The target was a DELTA-sagatoxin-Srs1a-like protein from the fish group Clupeocephala, or possibly one domain of it. Its binding site spanned several strands and their neighboring loops.

Target sequence: MGPRQSAIHITNRTKGYILRDPRRYLVSGNCQIPLPATLGPSECDIALFSKTDGTARGSVGVFTYDLYDKSANRAYKKIAVMFSVPFDYNLSSNWYAVGVFDRKTNCDNDLYDKMYYSDERGFVRGKAGDHDLTYTDDDVTVKSSMTNSSVATLKVDVHN

Starting 64-residue minibinder: NMTIEQLDEAARILFKAIKALGREMRSKGVTEDSFNAFVALIEAYFEVLEKREELEEDEDDEDR

A model of the two together, with the target as the first chain:
Amino acid sequence: MGPRQSAIHITNRTKGYILRDPRRYLVSGNCQIPLPATLGPSECDIALFSKTDGTARGSVGVFTYDLYDKSANRAYKKIAVMFSVPFDYNLSSNWYAVGVFDRKTNCDNDLYDKMYYSDERGFVRGKAGDHDLTYTDDDVTVKSSMTNSSVATLKVDVHN
Amino acid sequence: NMTIEQLDEAARILFKAIKALGREMRSKGVTEDSFNAFVALIEAYFEVLEKREELEEDEDDEDR
């Protein structure tokens, strides 16, 4: 049984947005190193999501950050990142998705299911190890890559 | 040729190292080298856990 880990590397390259109010929903696994509470412009940080030791379960979930616009003193939208490092690679491979959603979007099982299974406006999804993912709304671009490894690295870059 | 006890000690040391490096990166910044080291520690930790599981399974089988 190999490890099932999602090591997150997140970078804020925006001018004027603060990533804040992180939320997460874990389908399986746990969070060993939490998302930073805030991530200001030109800052980067890490997080670690892990399978639960001794289980036949992977590291699977979704997290969100509000995009706090300092000039407006509020957030209108949030980024979302879905990750899946499954336990059984005979059934599926590593998979991920990134997007921008209305601020009222809940970080829950419905968001995970949508980002994992659906092709809808607001996000892009893909297999890890293939092409990088890029989602752009009217001013924010979320660019991401994920390795197709049992200790997966998921890099997320937000810019405008 | 490690015992289960030695593997448990190695796992504790590696887990603490993973957490310590995570704190340092959050405090002082993340570089390509530090992030790569972080992933390598995680890989080493789970190699130890895998060896421990294999050794425990072999011992259970032999007792039968």

The binder's first helix lay against the target's Gln32 to Pro36 stretch, Asp45 and Ile46. Its second helix crossed Ala7, His9, Leu48 and Thr153 and reached Pro3. All structures and binding effects here came from computer modelling, with nothing measured. Each step was compared with the reference, the best design up to that point.

## Step 1: R26T+F35S

The binder's Arg26 formed a salt bridge with target Asp45 and hydrogen bonds to the Pro34 and Ile46 backbone, while its Phe35 covered the strands around His9. Replacing both ranked far lower. No reliable pose emerged, and neither substitution could be blamed separately.

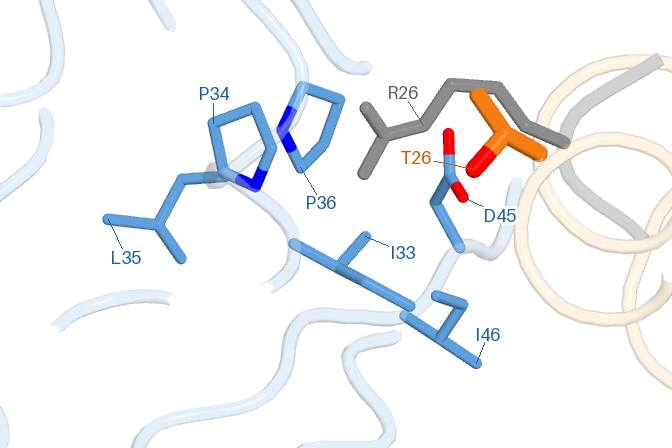
R26T overlaid on the earlier pose, with the old side chain gray, the new one orange and target residues, including Pro34, Asp45 and Ile46, blue. Dashes in these pictures mark polar contacts in a single prediction; the text goes by what most predictions agree on, which may be fewer bonds.

## Step 2: F35T

Phe35, which rested on the target's Ala7, Ile8, His9, Ile46 and Thr153, was changed alone. Threonine made a much poorer predicted binder. The model could not place it confidently, probably because so short a side chain left this patch uncovered.

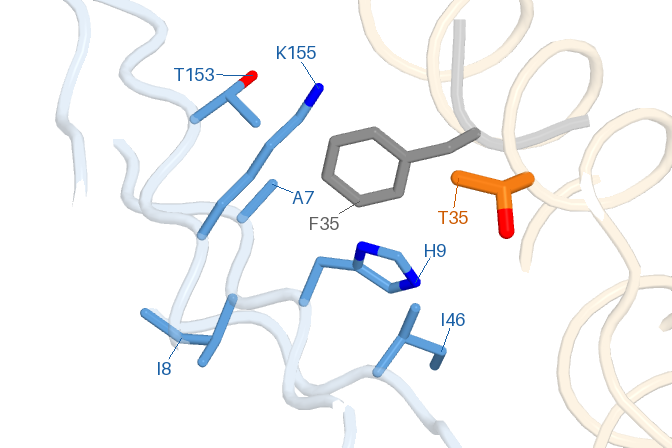
F35T beside target Ala7, His9, Ile46 and Thr153.

## Step 3: F35Y+E53F

Tyrosine added a hydroxyl to the ring on that patch, and phenylalanine replaced Glu53, which grazed target Met1. The pair ranked far worse, leaving the pose uncertain. Burying a hydroxyl may have been costly, though E53F could also have contributed.

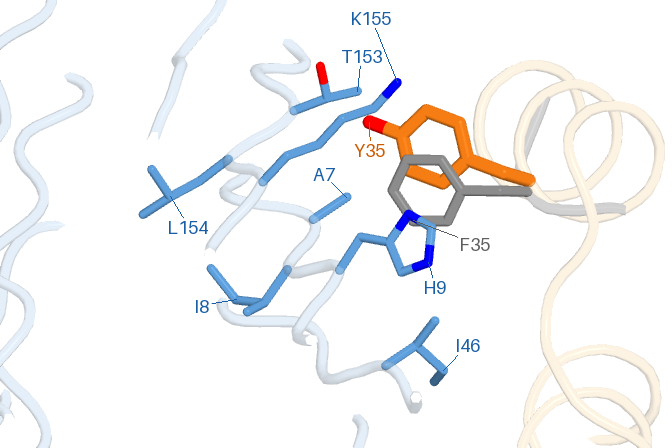
F35Y overlaid on the earlier pose, near target Ala7, His9 and Thr153.

## Step 4: E32Q+F35I

The binder's Glu32 had no lasting target contact, unlike Phe35 on the strands. Changing both was predicted to impair binding severely. There was no dependable pose; branched isoleucine was plausibly a poor stand-in for a flat ring, although its effect was not isolated.

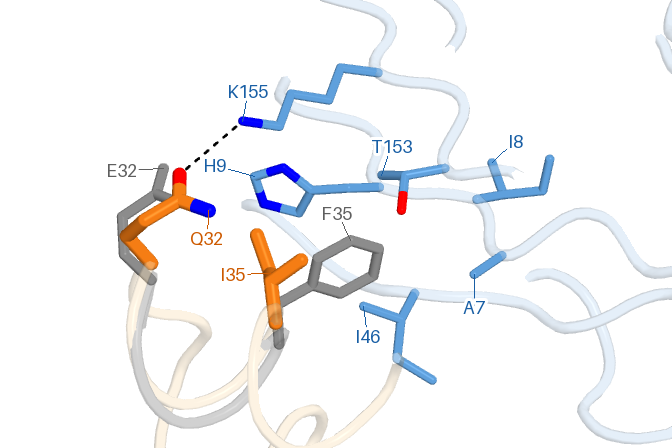
E32Q+F35I with target Ala7, His9, Ile46 and Thr153.

## Step 5: F35W

Tryptophan put a larger ring system where Phe35 met the target's Ala7, Ile8, His9, Ile46 and Thr153. The design ranked higher and became the reference. Trp35 kept those partners and added Lys155, suggesting that its broader face covered the patch more fully. Elsewhere, binder Glu53 settled against target Met1, while binder Val30 drew away from His9 and Ile46.

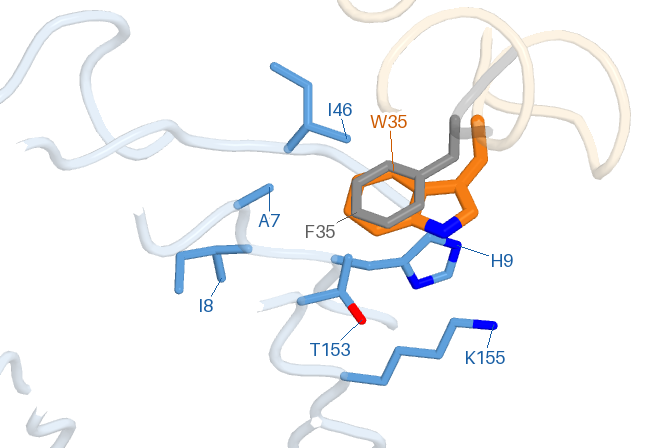
F35W among target Ala7, His9, Ile46, Thr153 and Lys155.

## Step 6: W35L+E43Y

Leucine replaced Trp35 on the strands, and tyrosine replaced Glu43, which only brushed target Val151. This variant ranked far below the reference and could not be placed reliably. Lost aromatic surface was a likely cause, with the role of E43Y unresolved.

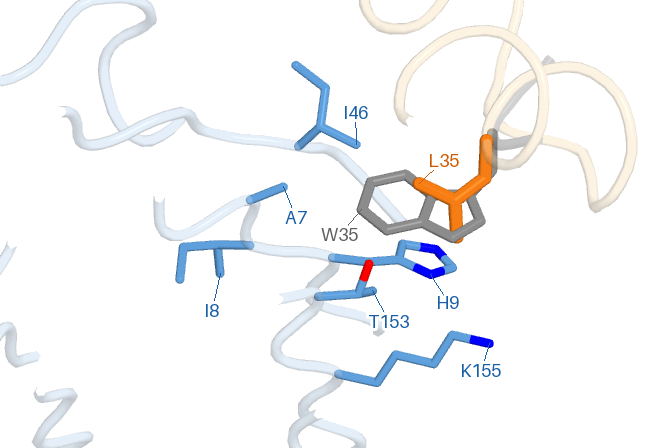
W35L facing target Ala7, His9, Thr153 and Lys155.

## Step 7: V30A+E50D

Val30, in the loop between the binder's helices, leaned on target Cys44 and Asp45, and Glu50 skimmed target Pro3. Shortening both gave a much poorer predicted binder with no clear pose. Alanine may have been too small to seat the loop, but it was not tried alone.

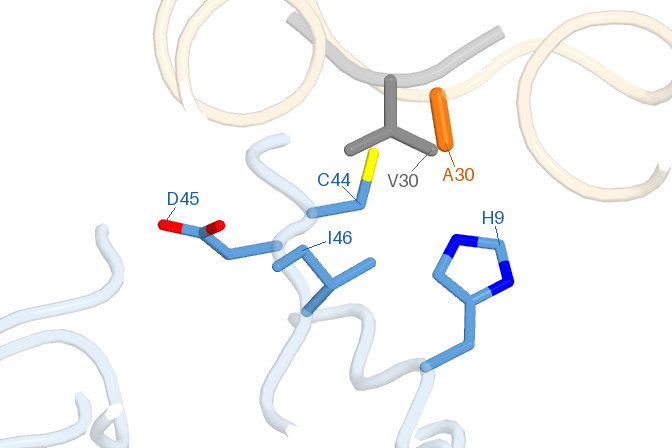
V30A near target His9, Cys44, Asp45 and Ile46.

## Step 8: R26Q

Glutamine removed the charge of Arg26, which paired with target Asp45, touched Pro36 and hydrogen-bonded to the Pro34 and Ile46 backbone. The ranking was essentially unchanged, so arginine stayed. Gln26 lost the salt bridge but kept the backbone bonds, and both it and binder Val30 lay against Ile46. Those bonds may therefore have mattered more than the charge.

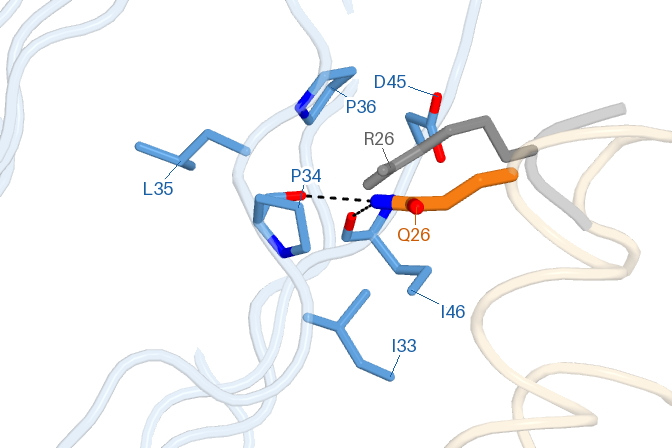
R26Q with target Pro34, Pro36, Asp45 and Ile46.

## Step 9: K19L+E43P

The binder's Lys19 lay along target Gln32 and Ile33, and its Glu43 just reached Val151. Together, the substitutions were predicted to impair binding greatly. Leu19 retained only Ile33, and Pro43 still grazed Val151. Proline lacks a backbone amide hydrogen and could have disturbed the second helix, though K19L may have shared the cost.

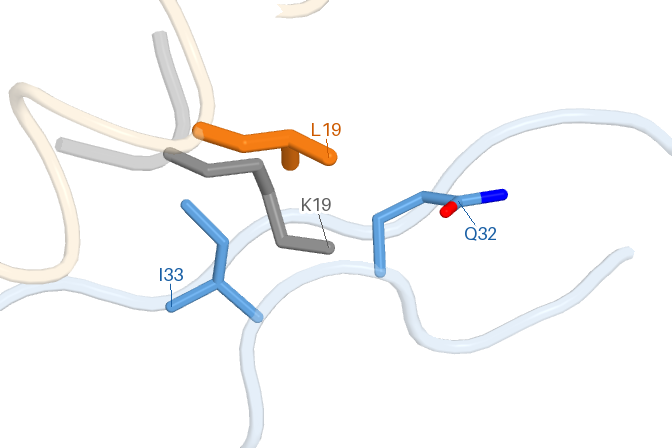
K19L beside target Gln32 and Ile33.

## Step 10: E53Y

Tyrosine took the place of binder Glu53, which rested against target Met1. The variant ranked lower. Tyr53 made only glancing contact with Met1 and the target's own Asp53, so the rigid ring perhaps fitted this edge less well.

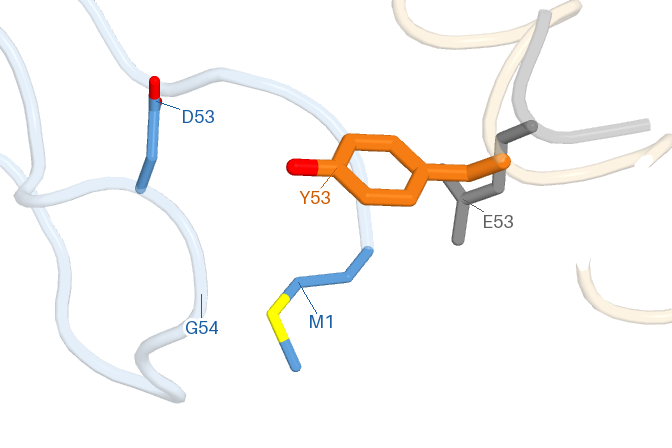
E53Y near target Met1, Asp53 and Gly54.

## Step 11: V30I

Val30, against target Cys44 and Asp45, grew by one carbon. The result ranked far worse. Ile30 kept both partners and added His9 and Ile46, so the contacts alone did not explain the drop. Crowding of the loop was one possibility.

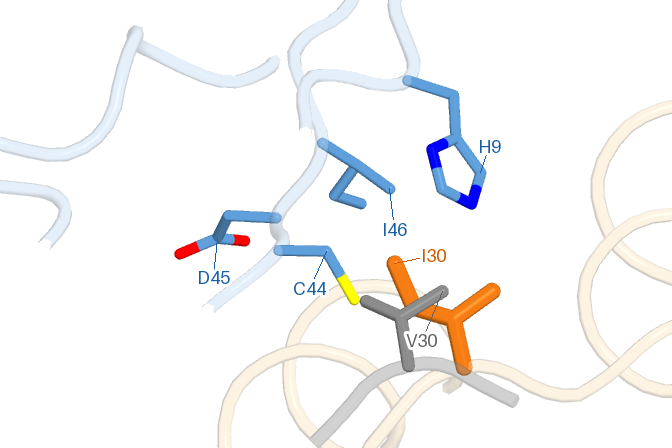
V30I among target His9, Cys44, Asp45 and Ile46.

## Step 12: V30T

Threonine kept the shape of Val30 beside target Cys44 and Asp45 but swapped a methyl for a hydroxyl. It made a far poorer predicted binder. Thr30 only skimmed those residues, His9 and Ile46. Taken with the alanine and isoleucine variants, this suggested a need for both valine's size and its nonpolar character.

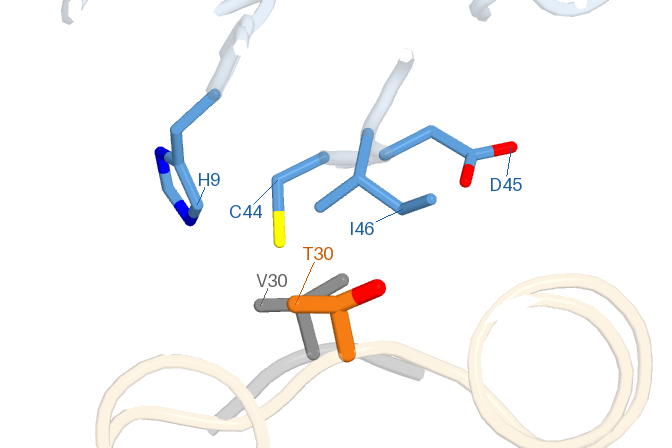
V30T next to target His9, Cys44, Asp45 and Ile46.

## Step 13: W35N

Asparagine replaced Trp35, whose rings spanned the target patch from Ala7 across to Lys155. The design ranked much lower, and its placement became uncertain. Like threonine, a small polar amide presumably could not supply the broad packing surface of an aromatic ring.

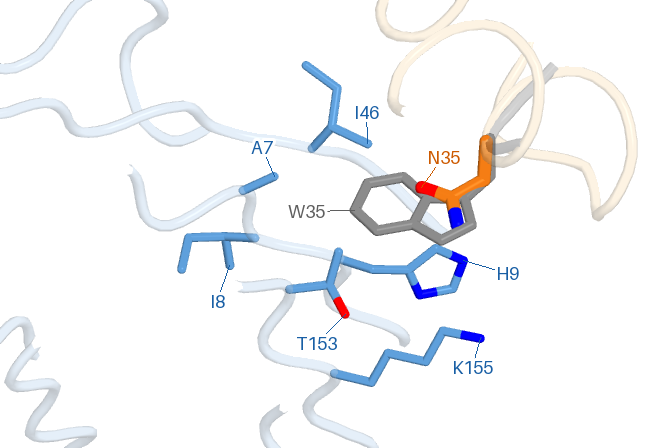
W35N overlaid on the earlier pose, near target Ala7, His9, Thr153 and Lys155.

## Step 14: F46W

The binder's Phe46, lying on target Pro3 and Gln5, was enlarged to tryptophan. Predicted binding hardly changed, and the reference kept phenylalanine. Trp46 held on to Pro3 and exchanged Gln5 for Gly2 and Val151, apparently an even trade.

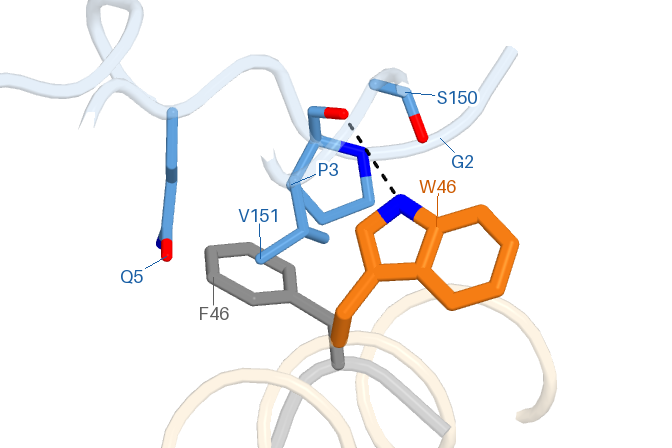
F46W with target Gly2, Pro3, Gln5 and Val151.

## Step 15: R26L+V39H

Arg26 bonded to the target's backbone and Asp45, while binder Val39 sat on target Thr153. With both replaced, the design ranked far worse and had no trustworthy pose. Leucine's side chain cannot form hydrogen bonds, and histidine is bulkier and more polar than valine, so either could have been responsible.

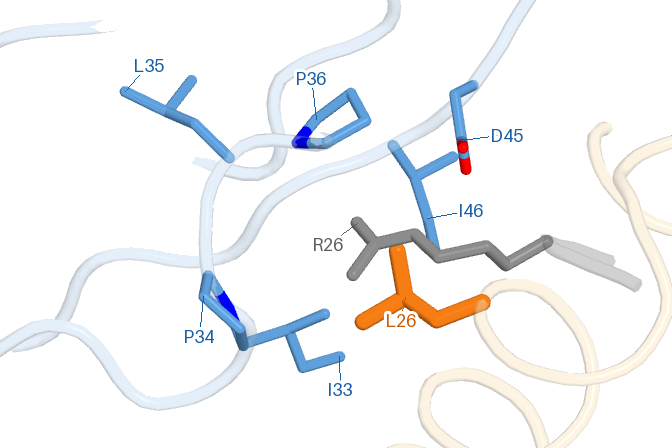
R26L beside target Pro34, Pro36, Asp45 and Ile46.

## Step 16: A10L+Y45R

Neither Ala10 in the binder's first helix nor Tyr45 in its second touched the target consistently. The pair was predicted to improve binding and joined Trp35 in the new reference. Leu10 remained off the interface and Arg45 merely brushed target Gln5, but binder Phe46 and Leu49 gained contact with target Ser150 and Pro3, respectively. The helices may have settled differently, though neither substitution could be credited alone.

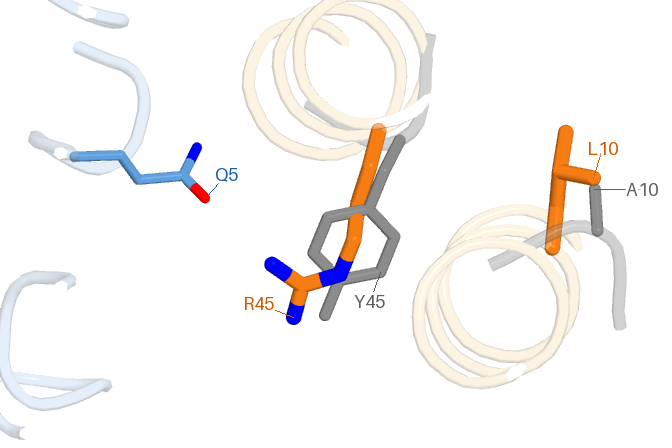
A10L+Y45R with target Gln5.

## Step 17: R26W+E43I

Tryptophan replaced Arg26, the partner of target Pro34, Pro36, Asp45 and Ile46, and isoleucine replaced Glu43, now resting on target Val151. The combination ranked far lower. Ile43 kept Val151, and Trp26 hydrogen-bonded to Asp45 and the Ile46 backbone but not to Pro34. That loss may have contributed, as may the loss of a bond from binder Glu53 to the target's Met1 backbone.

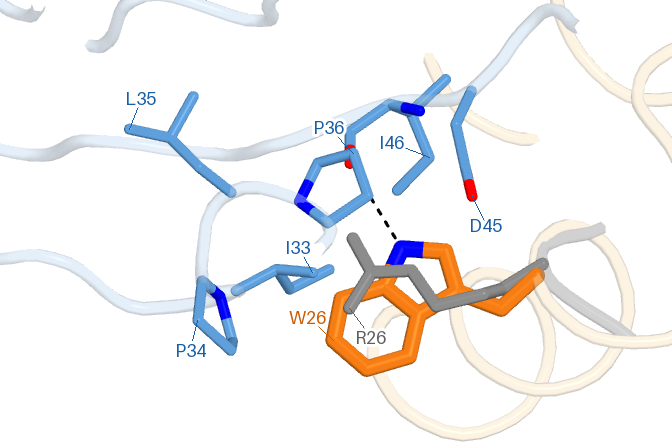
R26W near target Pro34, Asp45 and Ile46.

## Step 18: I18Y+R26W

The same substitution of Arg26, beside target Asp45, came with a change to binder Ile18, which grazed target Ile33 and Leu48. This was a much poorer predicted binder. Tyr18 hydrogen-bonded to Gln32 and met Leu48, while Trp26 spread over Ile33 to Pro36, again without the Pro34 backbone bond. Binder Phe15 lost Gln32, and binder Phe46 lost Ser150 and Val151, hinting that the added bulk displaced packing elsewhere.

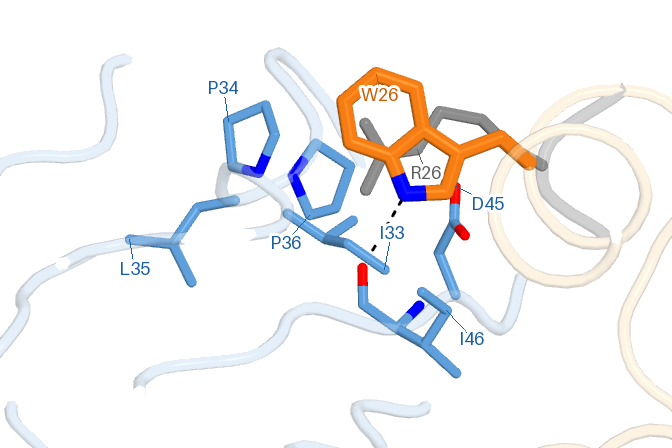
R26W with target Ile33 to Pro36, Asp45 and Ile46.

## Step 19: K19Q+E53D

The binder's Lys19 leaned on target Ile33, and its Glu53 touched Met1 and bonded to that residue's backbone. The variant ranked about level with the reference and was not kept. Both new side chains made only faint contact, Gln19 with Gln32 and Ile33 and Asp53 with Met1, suggesting that these edges tolerated modest polar changes.

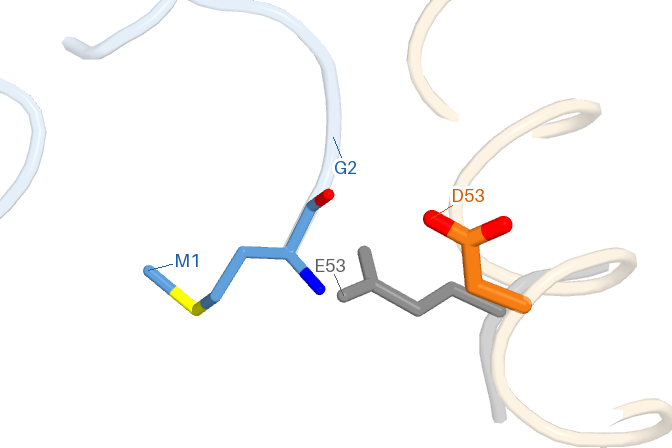
E53D beside target Met1 and Gly2.

## The design as a whole

The best design carried A10L+F35W+Y45R and ranked far higher than the start, with a confidently predicted interface.

Final sequence: NMTIEQLDELARILFKAIKALGREMRSKGVTEDSWNAFVALIEARFEVLEKREELEEDEDDEDR

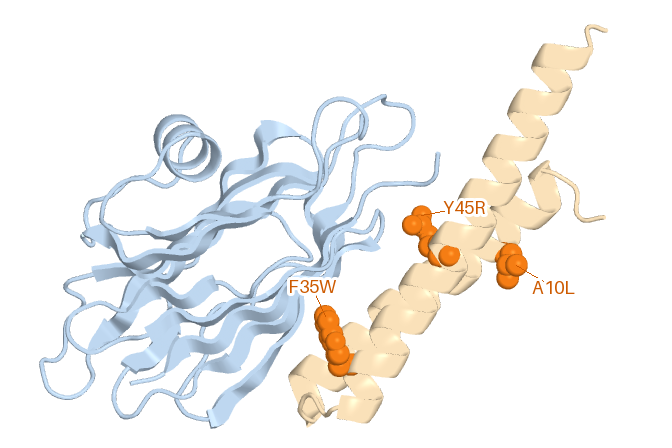
The final complex, with the target pale blue, the binder pale orange and side chains that differ from the start as orange spheres.

The predictions favored a broad aromatic side chain at binder position 35, over the target's Ala7, His9, Ile46 and Thr153, with tryptophan ahead of phenylalanine. At position 26 they favored a flexible hydrogen-bond donor, arginine or glutamine, reaching the target backbone at Pro34 and Ile46. Position 30 suited valine, and position 46 accepted phenylalanine or tryptophan. The binder's Phe15, Met25, Phe38, Val39, Ile42 and Leu49 supplied further nonpolar packing, while Leu10 and Arg45 were favored as a pair despite little direct contact.

The clearest things to avoid, according to the predictions, were small polar residues at binder position 35, a larger or more polar replacement for Val30 and, less severely, tyrosine at 53. Aliphatic residues or tyrosine at 35, threonine, leucine or tryptophan at 26, and proline at 43 also looked unfavorable, although each appeared only alongside another substitution.